Binding an antibody to a KTSC domain-containing protein

A surface that mixes exposed phenylalanines with acidic side chains poses a chemical problem. The rings are readily buried, but covering the neighboring carboxylates strips them of water, which is costly unless they find new partners. The target here, a KTSC domain-containing protein, presents such a surface to an antibody Fv. Every structure and outcome below reflects a prediction model's view of the interface, not a laboratory measurement.

Target sequence: MEYRDVSSSNIRSIGYDFETSTLEIIFLSGPRYAYYDFPESLWFEFDGAESHGKFFHAHIKGHFREAQVG

Starting design: VH: QVQLLESGGKLVKPGGSLRLSCAASGFTLNDYGMIWIRQAPGKGLEWISYIVYKDIAKIYADSLMGRFTISRDNAKNSLYLQMNSLRTEDTAVYYCARVNYWRGSGRKPEFFIDHWGQGTLVTVSS VL: DIVMTQSPLSLPVTPGEPASISCRSSQSLVLPTGSTLLEWYLQKPGQSPQLLIYLASNRASGVPDRFSGSGSGTDFTLKISRVEAEDAGVYYCMQSLMRPYTFGGGTKVEIK

Structure prediction before any mutation:
Amino acid sequence: MEYRDVSSSNIRSIGYDFETSTLEIIFLSGPRYAYYDFPESLWFEFDGAESHGKFFHAHIKGHFREAQVG
Amino acid sequence: QVQLLESGGKLVKPGGSLRLSCAASGFTLNDYGMIWIRQAPGKGLEWISYIVYKDIAKIYADSLMGRFTISRDNAKNSLYLQMNSLRTEDTAVYYCARVNYWRGSGRKPEFFIDHWGQGTLVTVSS
Amino acid sequence: DIVMTQSPLSLPVTPGEPASISCRSSQSLVLPTGSTLLEWYLQKPGQSPQLLIYLASNRASGVPDRFSGSGSGTDFTLKISRVEAEDAGVYYCMQSLMRPYTFGGGTKVEIK
């Protein structure tokens, strides 16, 4: 999985595993979370979002099975 | 103009191998996801393989059982499908297709197939 | 796998009359952002498929305005307001939400 740093008040890095359809987010506070069964097309919308923080809260948080993985 | 031109389809015997090519023009192939889709004679469309932009992932339909490999050559702006252990049920017209996503364009990415090639016929028969 | 079901399988149409093609998915095709991942393709006789409609309702470049797509969730419709001879062919819907990406079985539009 390849991580990309983003400019956000809450998120440090984002990455997507195309083979497992899993989004990972590394938060500035330190934790790393995985979001499962994450559609590839939604990843492209998230990756290209004007605000990754706003996108996360509006469309990702609470929408997918999640786990802290780091 | 975006163009996709498949080639390499021919008659092969069961158990044989064949490499299909798809020459791309009018865009940088490495910046896009590319898909192989096939259509058996008189049948519908079946997705078989997908290569994500910049080769960060290669994905296959489970029905292929590891017999096919997707790849591309950026210097030739060409997409390939290596087909091994061919079976009679692999007889089809094979299309390459482009996913409408490009990195760094400033446009909002939207995931859908926007261009198809003309197709190349593979016949697997004894 | 998301199953895509089209009806009718065959649609004979008199030139100048409307046509309507149905596509149903086994689960919702709507992302949390509201985007609906449903496409329509036309394969004219002897040709490769061509994109007609993307994201359920957007006409692709060069597609005449007599073609329209509608629907949300699991039920989708492609309408042709006045069928012309060049509209003959097989129409396919496709979902691009989750792999394997799947197509409907096709609707053959025939000009009477």
């Amino acid at each position: 999985m390849e991580y990309r740093d983003v400019s956000s008040s809450n998120i440090r890095s984002i990455g997507y595993d195309f083979e497992t359809s899993t989004l990972e987010i590394i938060f500035l506070s330190g934790p790393r979370y995985a979001y499962y069964d994450f559609p590839e097309s939604l990843w492209f919308e998230f990756d290209g979002a004007e605000s990754h923080g706003k996108f996360f809260h509006a469309h990702i948080k609470g929408h997918f099975r999640e786990a802290q993985v780091g | 103009q975006v163009q996709l031109l498949e080639s390499g389809g021919k008659l092969v015997k069961p158990g044989g191998s064949l490499r299909l090519s798809c020459a791309a023009s009018g865009f940088t192939l490495n910046d896009y996801g590319m898909i192989w889709i096939r259509q058996a004679p008189g049948k519908g469309l079946e997705w078989i393989s997908y290569i994500v932009y910049k080769d960060i992932a290669k994905i296959y339909a489970d029905s292929l059982m590891g017999r096919f490999t997707i790849s591309r050559d950026n210097a030739k702006n060409s997409l390939y499908l290596q087909m091994n252990s061919l079976r009679t049920e692999d007889t089809a017209v094979y299309y390459c297709a482009r996913v409408n996503y490009w990195r760094g364009s400033g446009r909002k990415p939207e995931f859908f197939i926007d261009h198809w090639g003309q197709g190349t016929l593979v016949t697997v028969s004894s | 796998d998301i199953v895509m079901t089209q009806s009718p399988l065959s649609l004979p149409v008199t030139p100048g009359e409307p046509a309507s093609i149905s596509c149903r998915s086994s689960q919702s095709l709507v992302l949390p952002t509201g985007s609906t991942l449903l496409e329509w393709y036309l394969q004219k006789p002897g040709q490769s498929p061509q994109l007609l409609i993307y994201l359920a309702s957007n006409r692709a470049s060069g597609v005449p305005d007599r073609f329209s797509g509608s629907g949300s969730g699991t039920d989708f419709t492609l309408k042709i307001s006045r069928v012309e001879a060049e509209d003959a062919g097989v129409y396919y819907c496709m979902q691009s939400l989750m792999r394997p990406y799947t197509f409907g079985g096709g609707t053959k539009v025939e000009i009477k």

Numbering is sequential along each chain. Binder residues are marked heavy or light, and unmarked residues belong to the target.

At the start, heavy CDR2 covers F18 and heavy CDR3 lies against F44. Heavy Y50, light R99 and light Y101 offer polar partners to E40, while light CDR1 reaches E45 and the patch around L42 and H59. Each step modifies the parent, the best design so far.

The first step substitutes Y to K at heavy position 101, and the variant ranks better, becoming the parent. The tyrosine rests against F44, whereas the lysine holds no lasting contact. Heavy P109 gains contact with E45, while light L31 leaves S41 and L42 and light S35 loses its hydrogen bond to E45. These exchanges do not readily explain the gain, though a positive charge may suit the acidic surface.

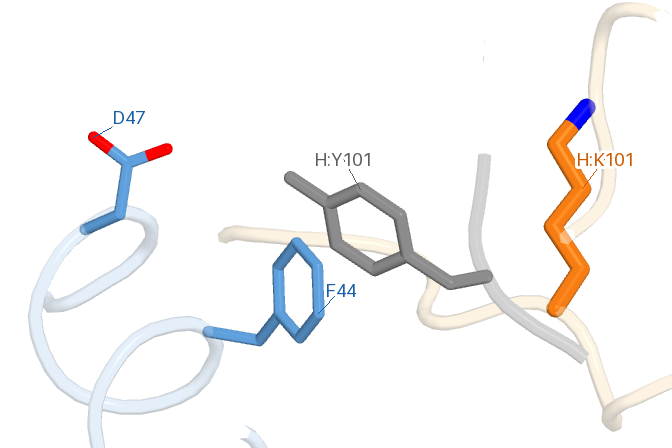
Y to K at heavy position 101, with the old side chain gray, the new one orange, and target F44 and D47 blue. The close-ups each come from a single predicted structure, whose polar contacts are dashed; only those that persist from model to model count as bonds in the text.

Pairing Y to V at heavy position 50 with F to W at heavy position 111 is expected to hurt, and neither is kept. Tryptophan meets F44 as phenylalanine does, but valine gives up the tyrosine's packing and hydrogen bond with E40. Depriving that carboxylate of a donor is a plausible cause, although the two substitutions are not separated.

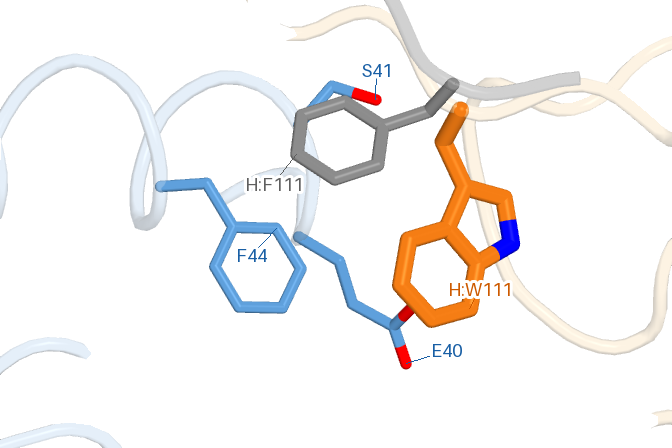
F to W at heavy position 111, with target E40, S41 and F44.

With L to Y at light position 37, the design ranks worse and the parent stands. Leucine only grazes S41, while tyrosine presses against it and hydrogen-bonds to E45. Elsewhere, however, heavy Y50 loses E40 and light L97 loses P39. The larger side chain may make its local gains by shifting the rest of the interface.

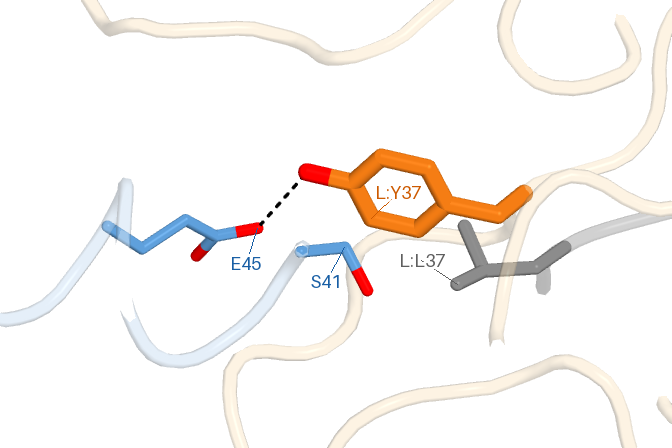
L to Y at light position 37, with target S41 and E45.

Substituting P to N at light position 32 is expected to give a weaker binder, so proline stays. Its ring nestles among L42, H59, H63 and F64. Asparagine forms hydrogen bonds with H59 but abandons the rest, suggesting that this partly nonpolar patch rewards compact packing over added polarity.

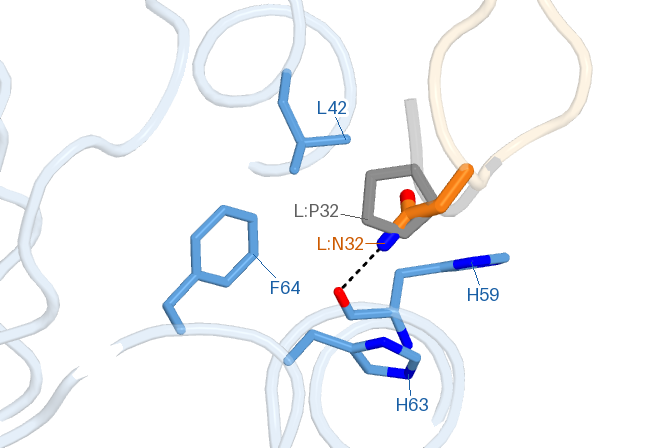
P to N at light position 32, with target L42, H59, H63 and F64.

Next, M to Y at light position 98 ranks better and is carried forward. Both side chains lie against D37 and P39 from light CDR3, but tyrosine also hydrogen-bonds to the backbone of D37. The likely advantage is a directional bond gained with no sacrifice of packing.

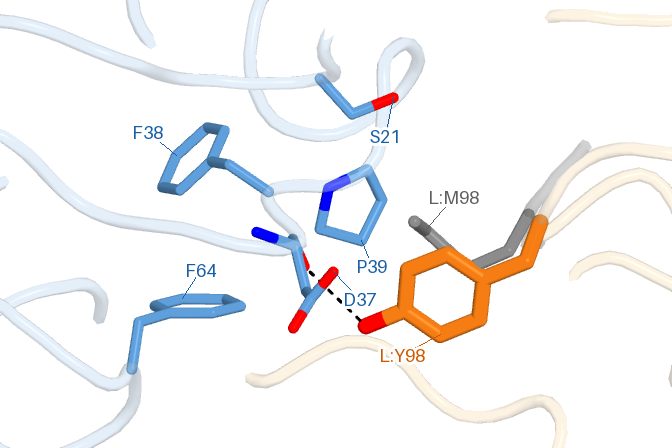
M to Y at light position 98, with target S21, D37, F38, P39 and F64.

The substitution P to S at heavy position 109 leaves the ranking about level and is not adopted. Proline touches F44 and E45. Serine leaves F44, hydrogen-bonds to S41 and uses its backbone to bond to E45, so polar gains appear to offset lost nonpolar contact.

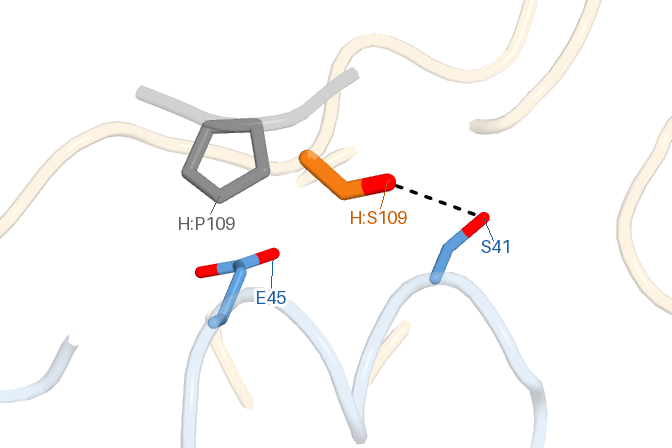
P to S at heavy position 109, with target S41 and E45 and the old binder laid onto the new pose.

Changing F to D at heavy position 111 makes little difference, and the parent is retained. In this parent the ring merely brushes E40 and S41, while aspartate hydrogen-bonds to S41. Tolerance of such different chemistry suggests that the ring now contributes little.

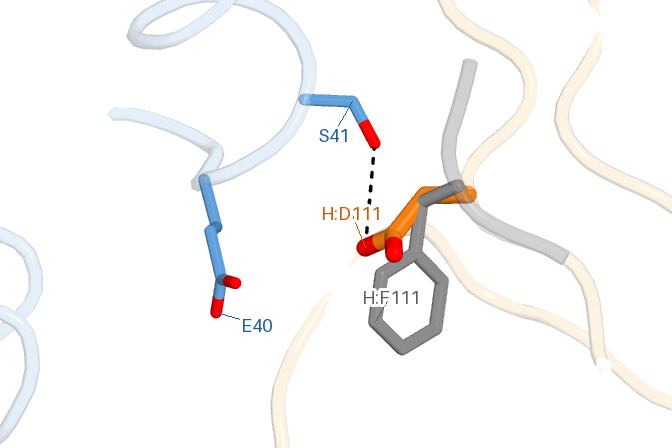
F to D at heavy position 111, with target E40 and S41.

The variant with Y to T at heavy position 53 ranks far worse and is discarded. In the parent, this CDR2 tyrosine and heavy W102 both lie against F44. Threonine makes no sustained contact, and heavy W102 also comes away, which suggests that an aromatic cluster has been dismantled.

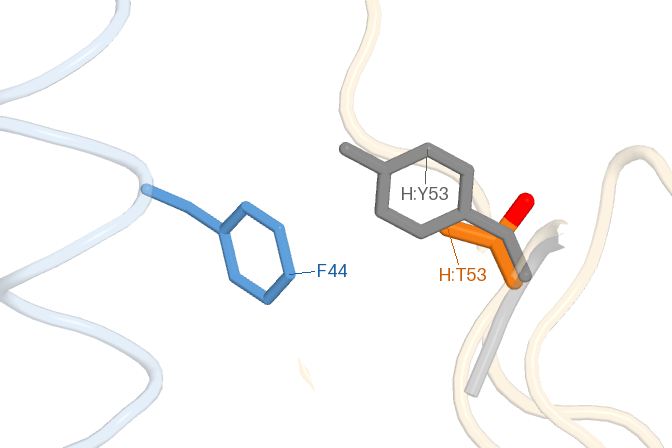
Y to T at heavy position 53, with target F44.

A step with R to V at light position 99 is expected to weaken binding, so arginine remains. It forms a salt bridge with E40 and a hydrogen bond to the backbone of F18. Short, uncharged valine can supply neither, which probably accounts for the decline.

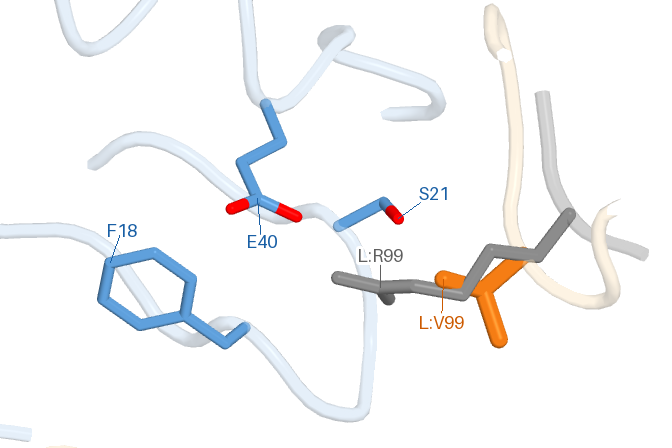
R to V at light position 99, with target F18, S21 and E40.

Substituting Y to V at heavy position 53 ranks worse, and tyrosine stays. Like threonine, valine loses F44, so a small branched side chain seems inadequate whether polar or not. Heavy W102 is not dislodged this time, which may explain the smaller penalty.

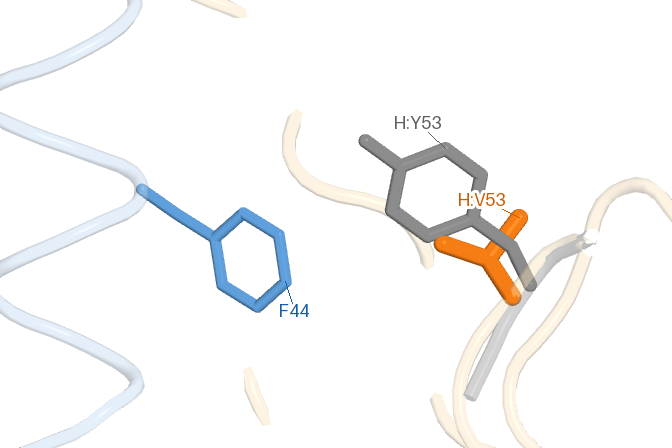
Y to V at heavy position 53, with target F44.

Together, G to D at heavy position 33 and V to I at heavy position 52 rank about the same as the parent, which is kept. Isoleucine preserves valine's contact with F18, while aspartate brings a negative charge near E40 where glycine makes no contact. Heavy Y50 loses packing on E40 and heavy Y53 leaves F44, but heavy W102 meets E40, and heavy R103 forms a salt bridge with E40 and covers F44. This rearrangement may compensate for the losses and the repulsion.

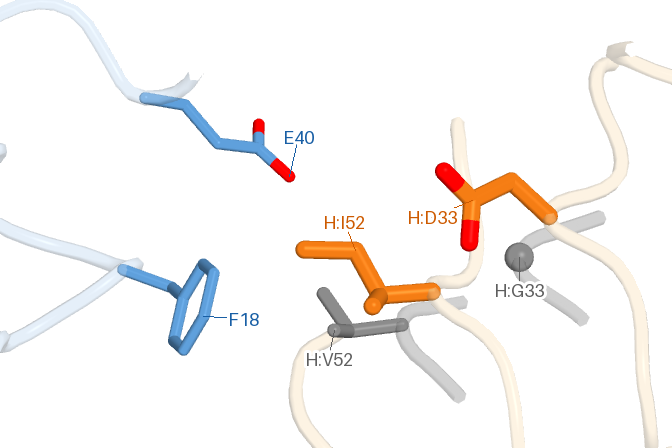
G to D at heavy position 33 and V to I at heavy position 52, with target F18 and E40.

The exchange of R to K at light position 99 is expected to be roughly neutral and is not carried forward. Lysine retains the salt bridge to E40 without the bond to the F18 backbone. Set beside the valine result, this points to positive charge as the main requirement.

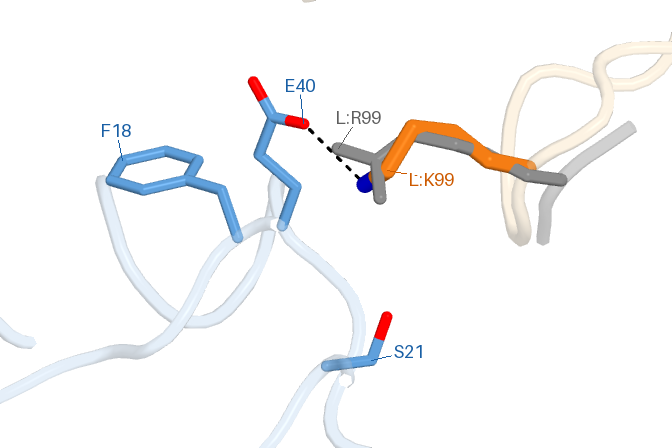
R to K at light position 99, with target F18, S21 and E40.

Combining I to K at heavy position 59 with L to D at light position 37 ranks worse, and both are dropped. The heavy substitution trades a glancing contact with F18 for one with E19, and the light aspartate hydrogen-bonds to S41, which leucine only skims. Heavy Y50 again loses its hold on E40. That loss or the added acid may be responsible, but neither substitution can be singled out.

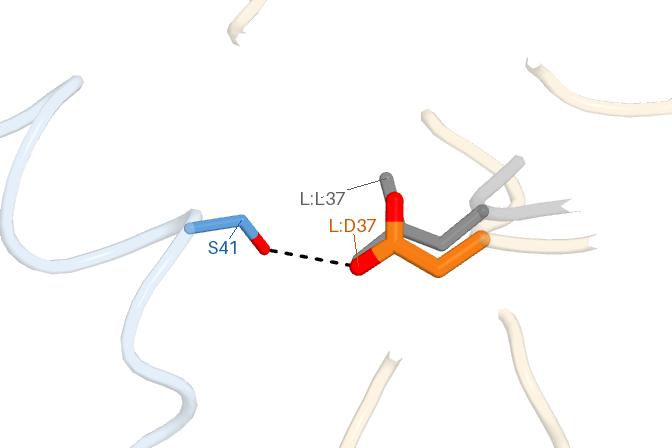
L to D at light position 37, with target S41.

With Y to W at light position 98, the ranking hardly moves and tyrosine is retained. Tryptophan lacks the bond to the D37 backbone but spreads across S21 and F38 as well as D37 and P39, and light S35 regains its bond to E45. These gains appear to balance the lost hydrogen bond.

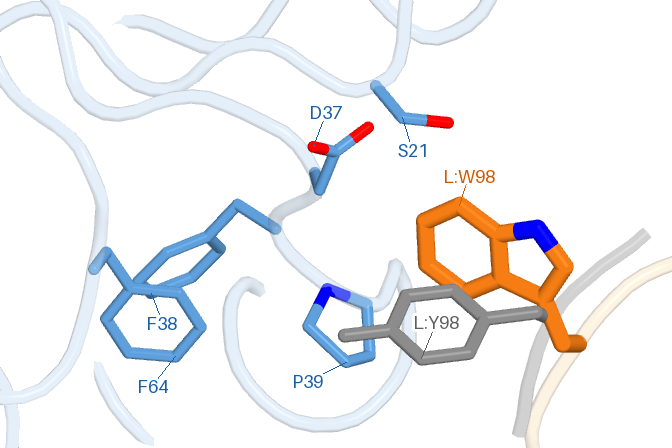
Y to W at light position 98, with target S21, D37, F38, P39 and F64.

The substitution A to N at heavy position 57 is expected to hurt, leaving the parent in place. Alanine fits against F18, while asparagine finds no stable partner. Heavy I56 also leaves F18 and light T33 loses E45, despite new contacts such as heavy K58 with F18. A larger, polar residue beside this ring may displace the binder.

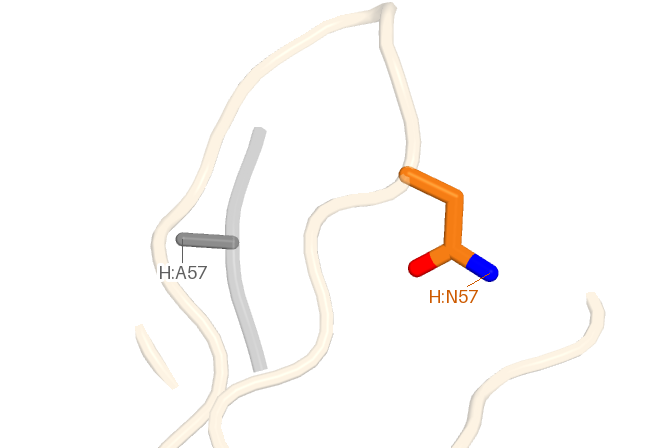
A to N at heavy position 57, with the old binder laid onto the new pose.

Changing T to Y at light position 33 ranks far worse and is rejected. Threonine hydrogen-bonds to E45 while fitting against E45, F55 and H59. Tyrosine may be too large for that space, but the variant cannot be placed reliably on the target, so its contacts are unknown.

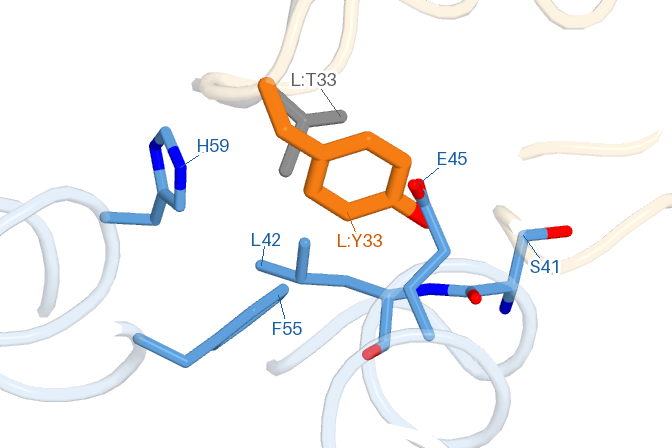
T to Y at light position 33, with the variant laid onto the parent's pose beside target S41, L42, E45, F55 and H59.

The design with R to K at heavy position 103 and K to I at heavy position 108 is expected to be a stronger binder and becomes the parent. Neither residue at heavy position 103 engages the target steadily, and isoleucine gives up the old lysine's faint contact with E45. Nearby, heavy E110 settles against S41 and E45, bringing like charges together. The contacts do not clearly explain the gain. The loop may sit differently, but neither substitution can take the credit alone.

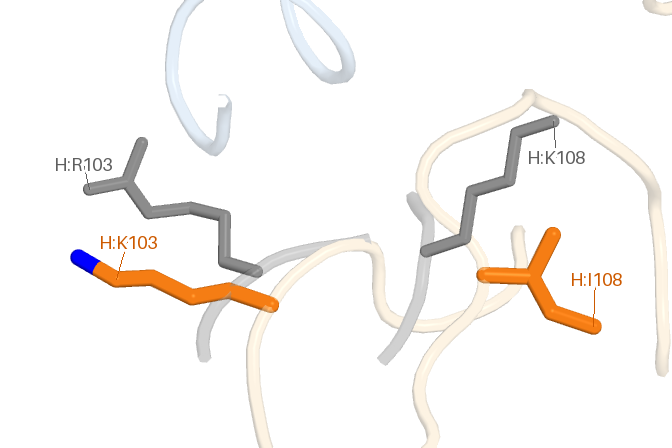
R to K at heavy position 103 and K to I at heavy position 108, with the old binder laid onto the new pose.

Joining E to D at heavy position 110 with L to F at light position 37 ranks far worse, and the parent stands. Both original residues touch S41, and the glutamate also meets E45. Shortening one while enlarging the other may spoil their shared fit, but the variant's placement is too uncertain to show this or to apportion blame.

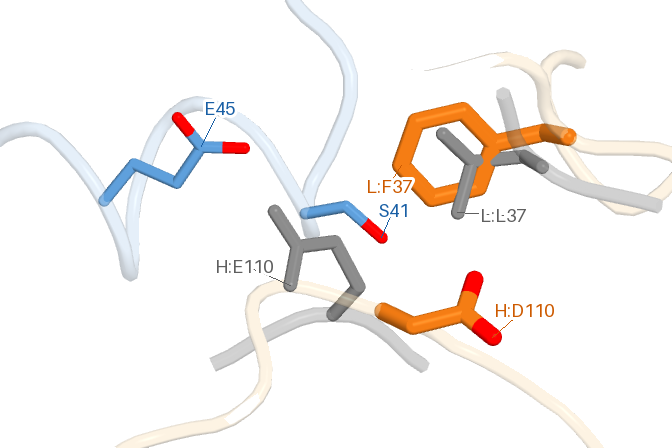
E to D at heavy position 110 and L to F at light position 37, with target S41 and E45.

The best design overall carries Y to K at heavy position 101, R to K at heavy position 103, K to I at heavy position 108 and M to Y at light position 98. It ranks far better than the start, and its interface is predicted with confidence.

Final design: VH: QVQLLESGGKLVKPGGSLRLSCAASGFTLNDYGMIWIRQAPGKGLEWISYIVYKDIAKIYADSLMGRFTISRDNAKNSLYLQMNSLRTEDTAVYYCARVNKWKGSGRIPEFFIDHWGQGTLVTVSS VL: DIVMTQSPLSLPVTPGEPASISCRSSQSLVLPTGSTLLEWYLQKPGQSPQLLIYLASNRASGVPDRFSGSGSGTDFTLKISRVEAEDAGVYYCMQSLYRPYTFGGGTKVEIK

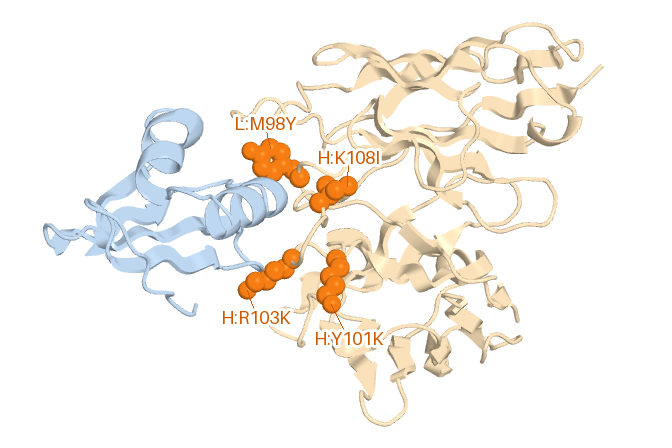
The final complex, with the target pale blue, the binder pale orange and side chains that differ from the start as orange spheres.

Against this target, the predictions favor close cover for the rings and polar partners for the acids. F44 calls for an aromatic residue at heavy position 53, supported by heavy W102, and F18 for the nonpolar face of heavy CDR2, including small heavy A57. E40 is best served by a positive charge at light position 99 and a hydrogen bond from heavy Y50. Compact light P32 and light T33 suit the region around H59 and E45, while tyrosine or tryptophan at light position 98 suits D37 and P39. Heavy positions 109 and 111 tolerate the polar replacements tried.

The predictions disfavor small branched residues at heavy position 53, loss of charge at light position 99, bulk at light position 33, and asparagine at heavy position 57 or light position 32. Leucine is the safest choice at light position 37, although only its replacement by tyrosine is examined alone. Above all, they favor new hydrogen bonds that leave the existing packing intact.